The starting design was an 87-residue minibinder of four helices, modelled against the copper chaperone PCu(A)C from Burkholderiales. All structures and outcomes described here were computed, and none was tested by experiment.

Target sequence: MPPSIHRRAALRAGLAFGAALALPQARACEYFADNLRITHPWCTATRPGARSVIVSMMFDQVTRPDRLVGATTMVAEGAEIGGQLARPEVDFAIPEGAETHLSEHGSFLRLVGLKFPLEVARTYPMVLTFEHGGVVQATLNVDLQRFL

Starting binder sequence: SREEALRIIRELKEDMMEELRVQGYSDEEIEEAYEDFLDFIDTGEIAEFAARIAAEGGAALFSNPERMWFVLMYRYVKEKLEELRAQ

Here is the predicted structure of the unmutated complex.
Amino acid sequence: MPPSIHRRAALRAGLAFGAALALPQARACEYFADNLRITHPWCTATRPGARSVIVSMMFDQVTRPDRLVGATTMVAEGAEIGGQLARPEVDFAIPEGAETHLSEHGSFLRLVGLKFPLEVARTYPMVLTFEHGGVVQATLNVDLQRFL
Amino acid sequence: SREEALRIIRELKEDMMEELRVQGYSDEEIEEAYEDFLDFIDTGEIAEFAARIAAEGGAALFSNPERMWFVLMYRYVKEKLEELRAQ
Repeated sequence: MPPSIHRRAALRAGLAFGAALALPQARACEYFADNLRITHPWCTATRPGARSVIVSMMFDQVTRPDRLVGATTMVAEGAEIGGQLARPEVDFAIPEGAETHLSEHGSFLRLVGLKFPLEVARTYPMVLTFEHGGVVQATLNVDLQRFL
Repeated sequence: SREEALRIIRELKEDMMEELRVQGYSDEEIEEAYEDFLDFIDTGEIAEFAARIAAEGGAALFSNPERMWFVLMYRYVKEKLEELRAQ
């Protein structure tokens, strides 16, 4: 009798663990405009029926002052700046030099008119538009809070 | 290693349970699918599953081992739950 199916499955599972761990982890959540880097656009999952969500991200390597002037995605009707310096549109100053955050502790991006719930462990496309840095094809990660 | 993966999976199980409870799944359904996932990770098919998920969401989903195992567990359990509800 050849080794049992369970033993063969265990050997293949050992190889599968190795292969899964070898998957590339590069390019995680960074995107480049002409004059700055955007890192990790994220939100948490939305409750059923939610119409909006807070999106956080970080900007750095800013070689000239800029402004985030647009954020569009197929999952929402629109976007605005909430929290500090809130306004009913996307308009957020990004100074040259040190890192600048959109986060719930200051100014944040808010997607409004969500067309469906955003689910954890998924990503959604999101286009960011900068006054000087151009148009950036980014990805919104829906993460557990503990991964942030 | 398998031991490290199981440690991560067990640490993150309750986070998954909470996300699925909000969506209306019972603890019993989720636990059953979770146990099915524990059997699944010992099969050779998990590598193909991981590759499919990575292709759908890109490398961002697999930025570190904890995120990777959470994504694999959550996506597997959610697909199983959806299959059960579709019957």

The binder's fourth helix lay across target residues 119 to 122 and 143 to 147, with Phe70 and Tyr74 against the target's Val120. Binder Leu61, in the preceding loop, rested on the target strand from Ala121 to Thr123. The first three binder helices reached the target's Ala16 or Phe17, and the first also met target Leu144 and Arg146.

## Step 1: Positions 15, 67 and 70

Binder aspartate 15 was changed to leucine, arginine 67 to glutamine and phenylalanine 70 to methionine. Asp15 and Arg67 had formed salt bridges with target Arg146 and Asp143, respectively, while Phe70 had packed against target Val120, Leu144 and Phe147.

The takeaway was that predicted binding deteriorated, so the starting sequence remained the working design. Leu15 and Gln67 kept their partners but could not pair charges, and Met70 lost target Val120 and Phe147. Either the lost salt bridges or the missing aromatic ring could have been responsible.

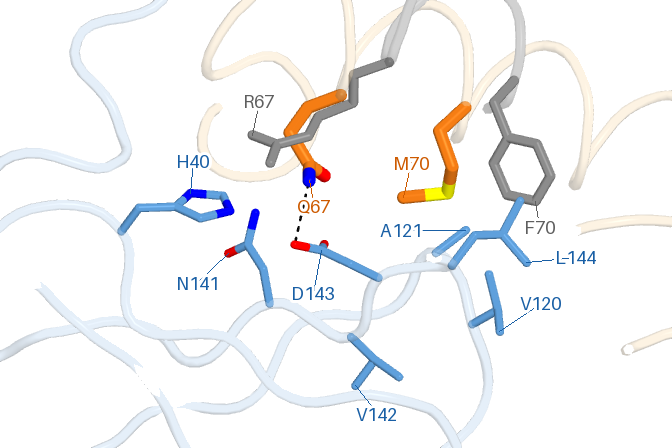
Arginine 67 to glutamine and phenylalanine 70 to methionine near target Val120, Asp143 and Leu144, with old side chains gray, new ones orange and target residues blue. Dashes in these pictures mark polar contacts in a single prediction; the text counts only contacts that most of the models share.

## Step 2: Positions 61, 66 and 71

Next came leucine 61 to threonine, glutamate 66 to methionine and valine 71 to threonine. Leu61 had covered target Ala121 to Thr123, Glu66 had grazed target Phe147, and Val71 had rested on target Ala121.

The computed effect on binding was essentially nil, and the working design stood. Thr61 only brushed the strand, but Met66 settled against target Phe147 and Thr71, shaped much like valine, kept its contact. Gains and losses may have cancelled.

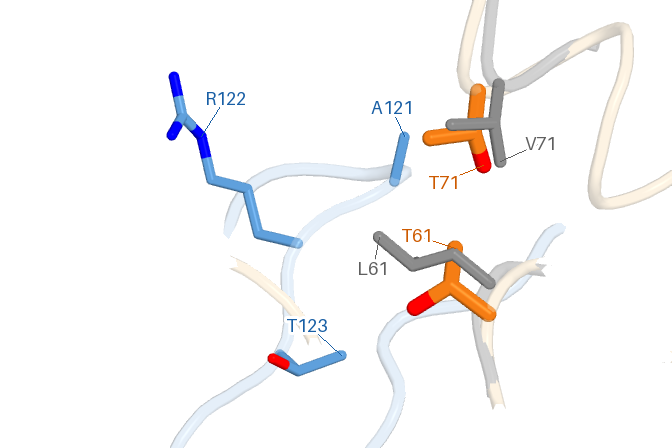
Leucine 61 to threonine and valine 71 to threonine beside target Ala121, Arg122 and Thr123.

## Step 3: Positions 22, 62 and 64

Valine 22 was changed to glutamate, phenylalanine 62 to methionine and asparagine 64 to serine. The old residues had touched the target's Pro48, Leu23 and, faintly, Gln25, respectively.

The combination appeared favorable to predicted binding and became the working design. Glu22 and Ser64 made no lasting target contact, and Met62 only skimmed target Pro24. The backbone of binder Ala60 gained a hydrogen bond to target Asn141, while binder Arg67 lost its salt bridge. These contacts did not clearly explain the gain.

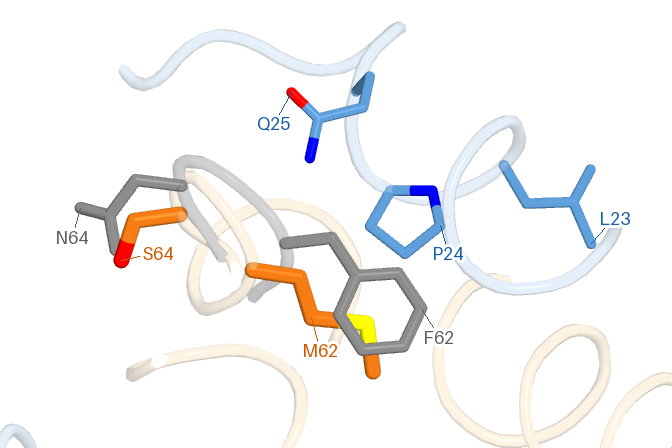
Phenylalanine 62 to methionine and asparagine 64 to serine near target Leu23, Pro24 and Gln25.

## Step 4: Positions 60 and 62

Alanine 60, whose backbone bonded to target Asn141, was changed to serine, and methionine 62, at the edge of target Pro24, back to phenylalanine.

Modelled binding was about the same, and neither substitution was kept. Ser60 added a hydrogen bond to target Asn141 and touched target Ala28 and Cys29, while Phe62 regained target Leu23. Extra contacts here brought no evident benefit.

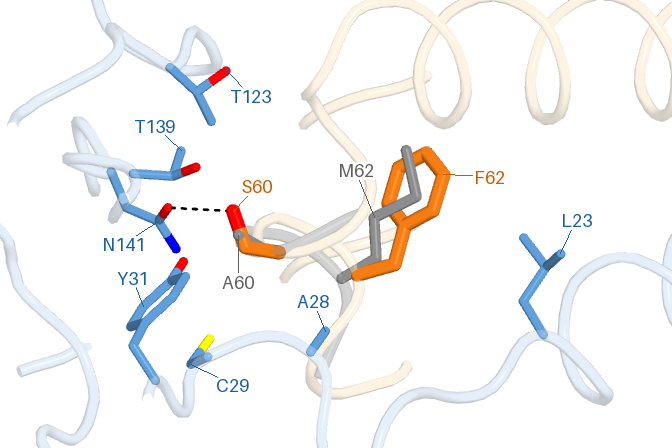
Alanine 60 to serine and methionine 62 to phenylalanine with target Leu23, Ala28, Cys29 and Asn141.

## Step 5: Positions 50 and 56

In the third helix, alanine 50 was changed to serine and glutamate 56 to aspartate. Ala50 had no regular partner, and Glu56 had just reached target Thr123.

Predicted affinity turned out roughly unchanged, as did the working design. Ser50 grazed target Leu23, and Asp56 formed a salt bridge with target Arg122. Charge pairs at an interface's rim often add little, because water competes for both partners.

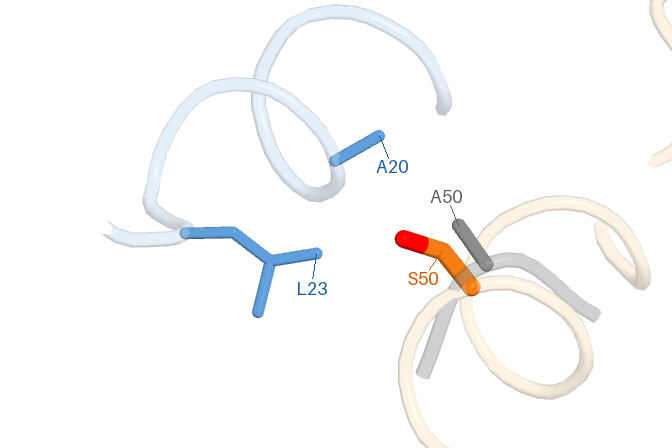
Alanine 50 to serine near target Ala20 and Leu23.

## Step 6: Positions 5, 57 and 71

This step changed alanine 5 to isoleucine, glycine 57 to asparagine and valine 71 to tyrosine. Ala5 had touched target Phe17, Gly57 had made a backbone hydrogen bond to target Thr123, and Val71 had met target Ala121.

The variant's predicted affinity sank below that of the working design. Ile5 lost its contact, Asn57 bonded to the backbone of target Ala121, and Tyr71 hydrogen-bonded to target Asp143. The binder shifted and its Leu61 left target Ala121, suggesting that the added bulk fitted poorly.

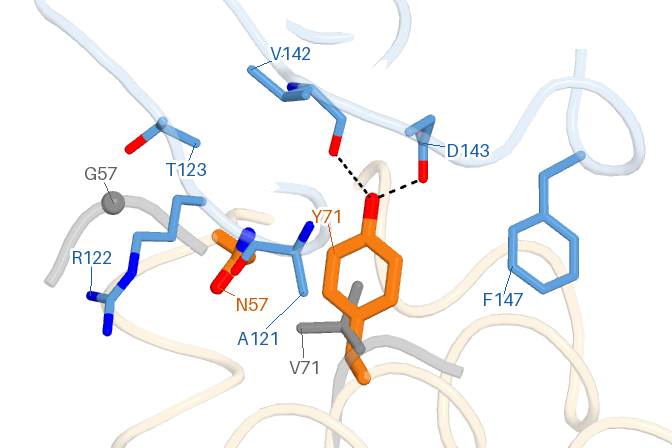
Valine 71 to tyrosine and glycine 57 to asparagine near target Ala121, Thr123 and Asp143.

## Step 7: Positions 59 and 70

Alanine 59, which had no stable target contact, was changed to valine, and phenylalanine 70, seated among target Val120, Leu144 and Phe147, to lysine.

Here predicted binding deteriorated sharply, and the pair was discarded. No reliable arrangement of the complex emerged. Placing a charge in that hydrophobic patch was the likeliest cause, although Val59 was not tested separately.

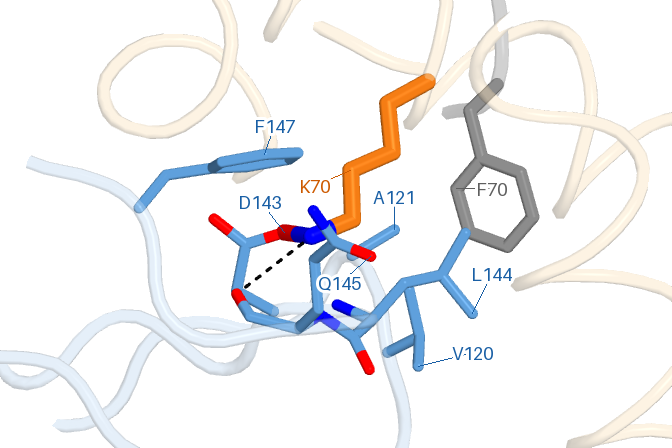
Phenylalanine 70 to lysine among target Val120, Ala121, Leu144 and Phe147.

## Step 8: Positions 11 and 67

Glutamate 11 was changed to glutamine and arginine 67 to lysine. Glu11 had formed a salt bridge with target Arg146, and Arg67 had lain against target Phe147 and bonded to its backbone.

The computed effect on binding was favorable, and this became the working design. Gln11 and Lys67 packed against the same partners without those polar bonds. The binder shifted, bringing its Ile9, Leu38 and Met68 onto target Ala13, Arg12 and Leu23, respectively. This new seating may have supplied the gain, which could not be assigned to either substitution alone.

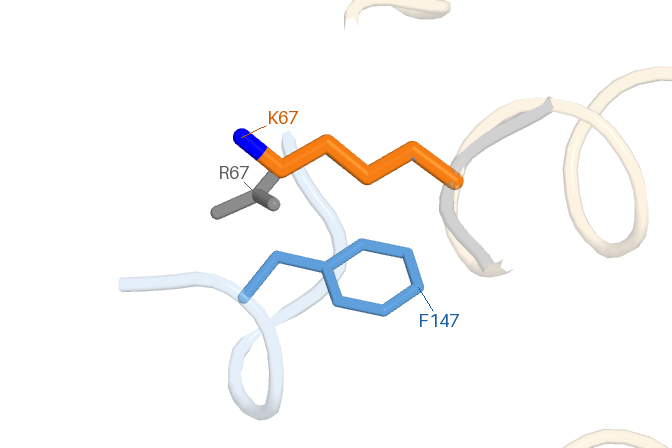
Arginine 67 to lysine beside target Phe147, with the old binder laid onto the new pose.

## Step 9: Positions 23, 42 and 61

Glutamine 23 was changed to asparagine, aspartate 42 to glutamate and leucine 61 to phenylalanine. Gln23 had brushed target Glu119, Asp42 had paired with target Arg12, and Leu61 had covered target Ala121 to Thr123 and Asn141.

The set appeared strongly unfavorable to predicted binding and was dropped. Asn23 behaved as before, but Glu42 lost the salt bridge, Phe61 found no lasting contact, and the binder moved. The ring may have been too large for a site that had accepted leucine and threonine.

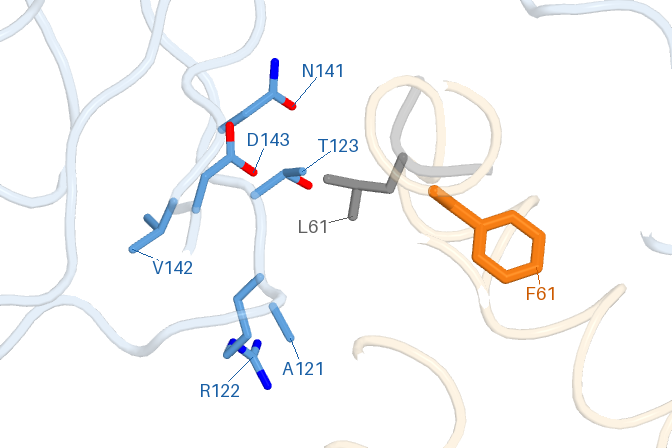
Leucine 61 to phenylalanine near target Ala121, Arg122, Thr123 and Asn141.

## Step 10: Positions 6, 41 and 75

The substitutions were leucine 6 to phenylalanine, isoleucine 41 to serine and arginine 75 to proline. Leu6 had grazed target Ala10, and Ile41 no longer had a regular partner. Arg75 had bonded to the backbone of target Ala121 and lain against target Arg122 despite their like charges.

Modelled binding suffered severely, and the working design stayed. The complex could not be placed with confidence. Proline cannot donate a helical backbone hydrogen bond and may have distorted the fourth helix, though the other changes could have contributed.

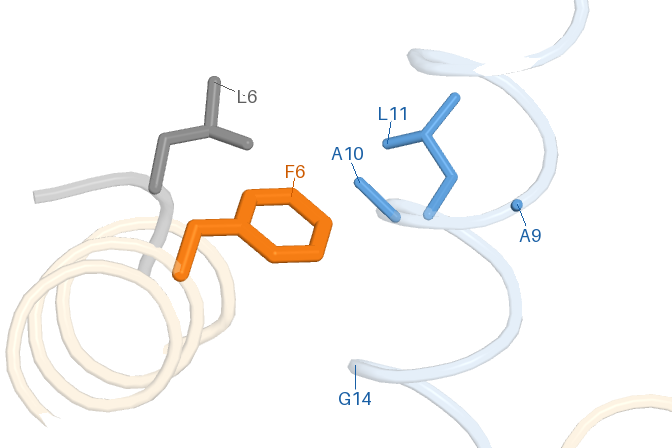
Leucine 6 to phenylalanine near target Ala9, Ala10, Leu11 and Gly14.

## Step 11: Positions 2 and 70

Arginine 2, by now clear of the target, was changed to glutamine, and phenylalanine 70, against target Val120, Ala121, Leu144 and Phe147, to isoleucine.

Predicted affinity turned out far lower, and both were rejected. Gln2 remained uninvolved. Ile70 held only target Leu144 and Phe147, and binder Tyr74 lost its hydrogen bond to target Glu119. Taken with the methionine and lysine variants, this suggested that the site needed the ring's breadth as well as hydrophobicity.

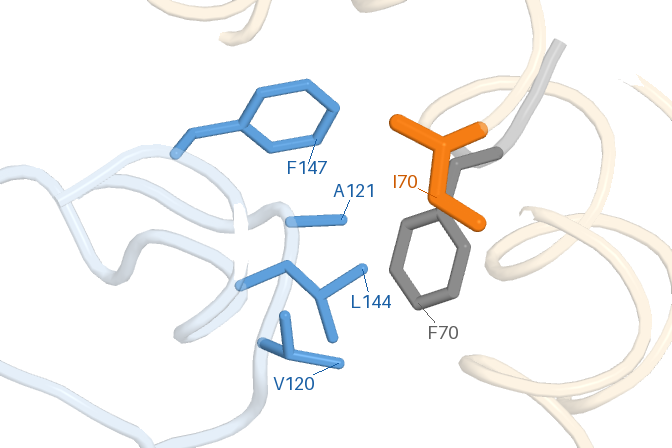
Phenylalanine 70 to isoleucine among target Val120, Ala121, Leu144 and Phe147.

## Step 12: Positions 41, 65 and 69

Isoleucine 41 was changed to tyrosine, proline 65 to tryptophan and tryptophan 69 to glutamine. Ile41 had lacked a firm contact, Pro65 had skimmed target Phe17, and Trp69 had rested on target Ala16.

This variant's computed affinity fell below the working design's. Tyr41 and Gln69 only brushed target Phe17, Trp65 found no partner, and the binder shifted. Removing Trp69 may have weakened packing against the target helix.

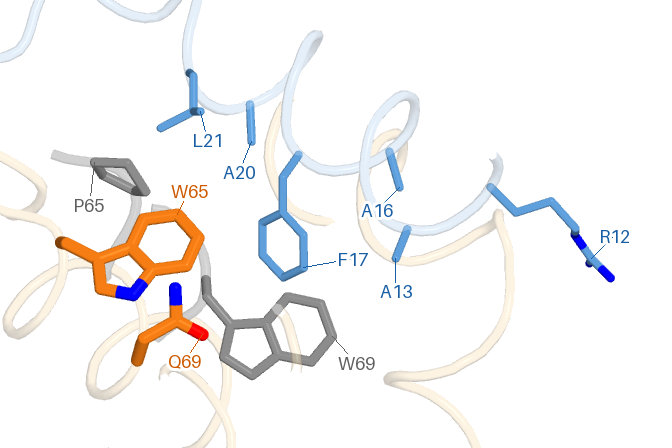
Proline 65 to tryptophan and tryptophan 69 to glutamine near target Ala13, Ala16 and Phe17.

## Step 13: Positions 2 and 22

Arginine 2, without a partner, was changed to phenylalanine, and glutamate 22, just within reach of target Pro48, to lysine.

On balance, predicted binding held steady, and neither was carried forward. Phe2 packed against target Leu11 and Leu15, Lys22 made no lasting contact, and binder Leu38 left target Arg12. The tolerated charge reversal suggested that position 22 was peripheral.

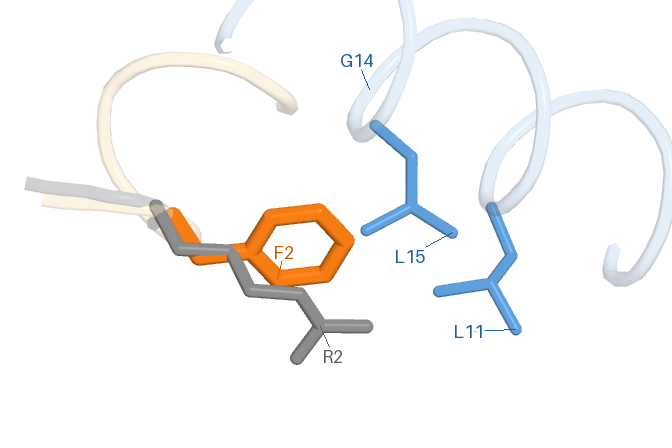
Arginine 2 to phenylalanine near target Leu11, Gly14 and Leu15, with the old binder laid onto the new pose.

## Step 14: Positions 57, 68 and 74

Glycine 57 was changed to histidine, methionine 68 to isoleucine and tyrosine 74 to isoleucine. Gly57 had bonded to target Thr123, and Met68 had touched target Leu23. Tyr74 had covered target Glu119 to Ala121 and hydrogen-bonded to Glu119.

The predicted effect on binding was very unfavorable, and the set was discarded. His57 touched target Thr123 without the backbone bond, both isoleucines made only glancing contacts, and binder Leu61 came off the strand. Losing tyrosine's ring and hydroxyl probably mattered, as may crowding at position 57.

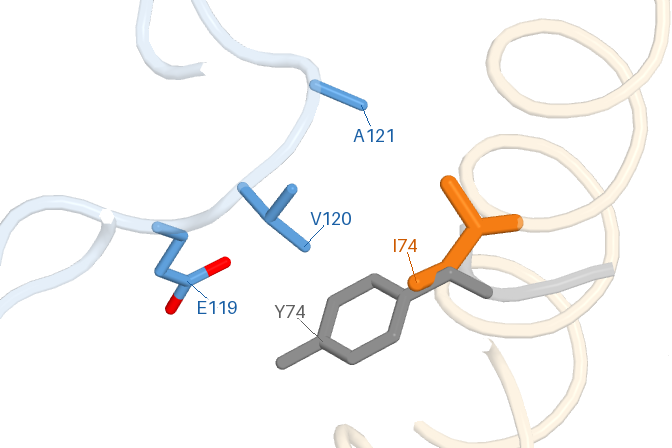
Tyrosine 74 to isoleucine beside target Glu119, Val120 and Ala121.

## Step 15: Positions 42 and 60

Aspartate 42, paired with target Arg12, was changed to tyrosine, and alanine 60, now only near target Cys29 and Asn141, to isoleucine.

The pair seemed inconsequential for predicted binding and was not kept. Tyr42 packed against target Arg12, and Ile60 against target Thr123, Thr139 and Asn141. The salt bridge thus appeared replaceable, and position 60 again proved accommodating.

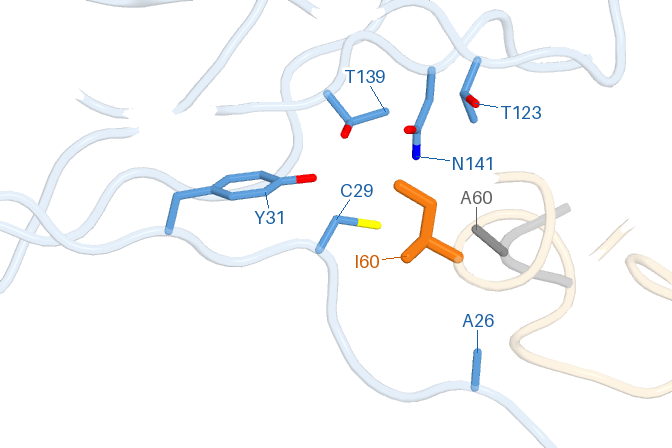
Alanine 60 to isoleucine near target Cys29, Thr123, Thr139 and Asn141.

## Step 16: Positions 41, 58 and 61

Isoleucine 41 was changed to tryptophan, glycine 58 to leucine and leucine 61 to glutamate. Ile41 had made no firm contact, Gly58 had grazed target Thr123, and Leu61 had lain on the target strand and Asn141.

Modelled binding suffered greatly, leaving the working design in place. The binder shifted, Trp41 and Leu58 found no partners, and Glu61 sat near target Asp143. Repulsion between those acids plausibly compounded the lost packing.

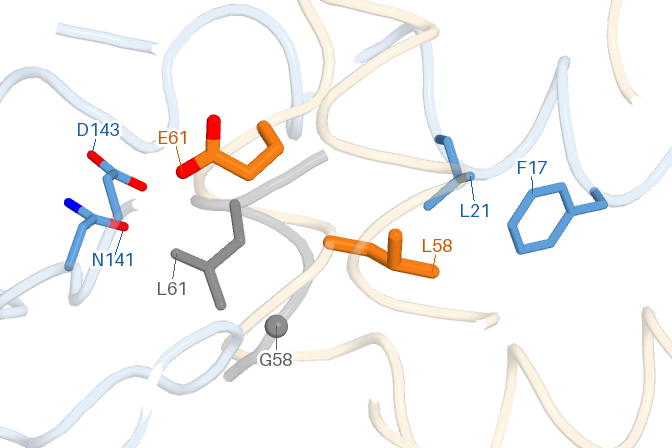
Leucine 61 to glutamate and glycine 58 to leucine with target Phe17, Leu21, Asn141 and Asp143, the old binder laid onto the new pose.

## Step 17: Positions 19 and 61

Glutamate 19, against target Val120, was changed to aspartate, and leucine 61, spanning target Ala121 to Thr123 and Asn141, to lysine.

Expected affinity turned out much lower, and the pair was dropped. The binder moved, the shorter Asp19 only brushed target Ala45 and Val120, and Lys61 retained just target Thr123. A positive charge at position 61 seemed no more suitable than a negative one.

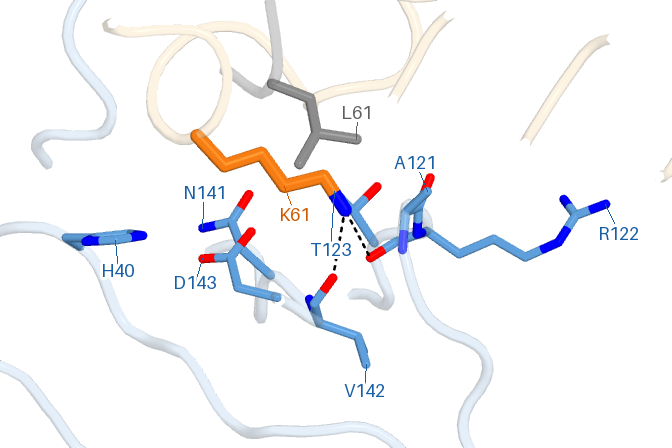
Leucine 61 to lysine near target Ala121, Arg122, Thr123 and Asn141.

## Step 18: Positions 5, 38 and 61

Alanine 5 was changed to leucine, leucine 38 to arginine and leucine 61 to lysine. Ala5 had touched target Phe17, Leu38 target Arg12, and Leu61 the target strand and Asn141.

The variant's predicted affinity sank far below the working design's. In a shifted complex, Leu5 kept its contact, Lys61 held only target Asn141, and Arg38 left target Arg12, perhaps repelled by it. A second large loss with different companions pointed toward Lys61, without isolating it.

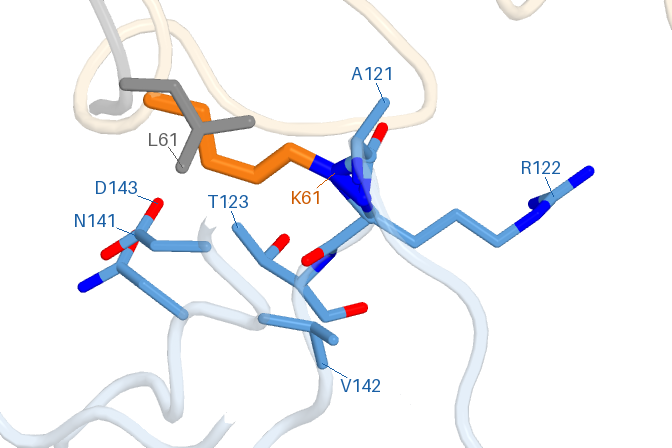
Leucine 61 to lysine beside target Thr123, Asn141 and Asp143.

## The resulting design

The best design overall came from step 8. It carried valine 22 to glutamate, phenylalanine 62 to methionine, asparagine 64 to serine, glutamate 11 to glutamine and arginine 67 to lysine. Its interface was modelled with confidence, and it was predicted to bind better than the starting design.

Final binder sequence: SREEALRIIRQLKEDMMEELREQGYSDEEIEEAYEDFLDFIDTGEIAEFAARIAAEGGAALMSSPEKMWFVLMYRYVKEKLEELRAQ

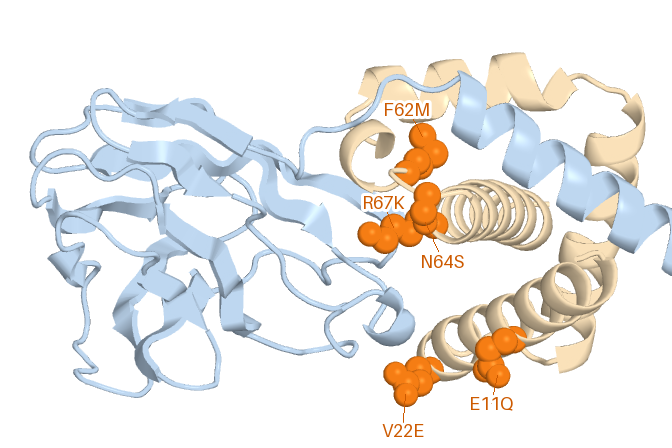
The whole final complex, with the target pale blue, the binder pale orange and side chains that differ from the start as orange spheres.

Because substitutions came in groups, the preferences at single positions were inferences. The predictions favored a binder anchored by Phe70 among target Val120, Ala121, Leu144 and Phe147, with Tyr74 alongside bonding to target Glu119. They favored a modest, uncharged side chain at binder position 61, where leucine covered the target strand and threonine was tolerated. Glycine at 57 and a compact residue at 71 suited the same strand.

Around this core, the favored design kept binder Asp15 paired with target Arg146, Arg75 bonded to the backbone of target Ala121, and Trp69 on target Ala16, with Gln11 and Lys67 packed at the edge. Binder positions 22, 60 and 62 allowed variety, though added contacts at the rim brought no clear predicted gain. The predictions argued against charge or a bulky ring at binder position 61, loss of the aromatic rings at 70 and 74, larger residues at 57, and proline in the middle of the fourth helix.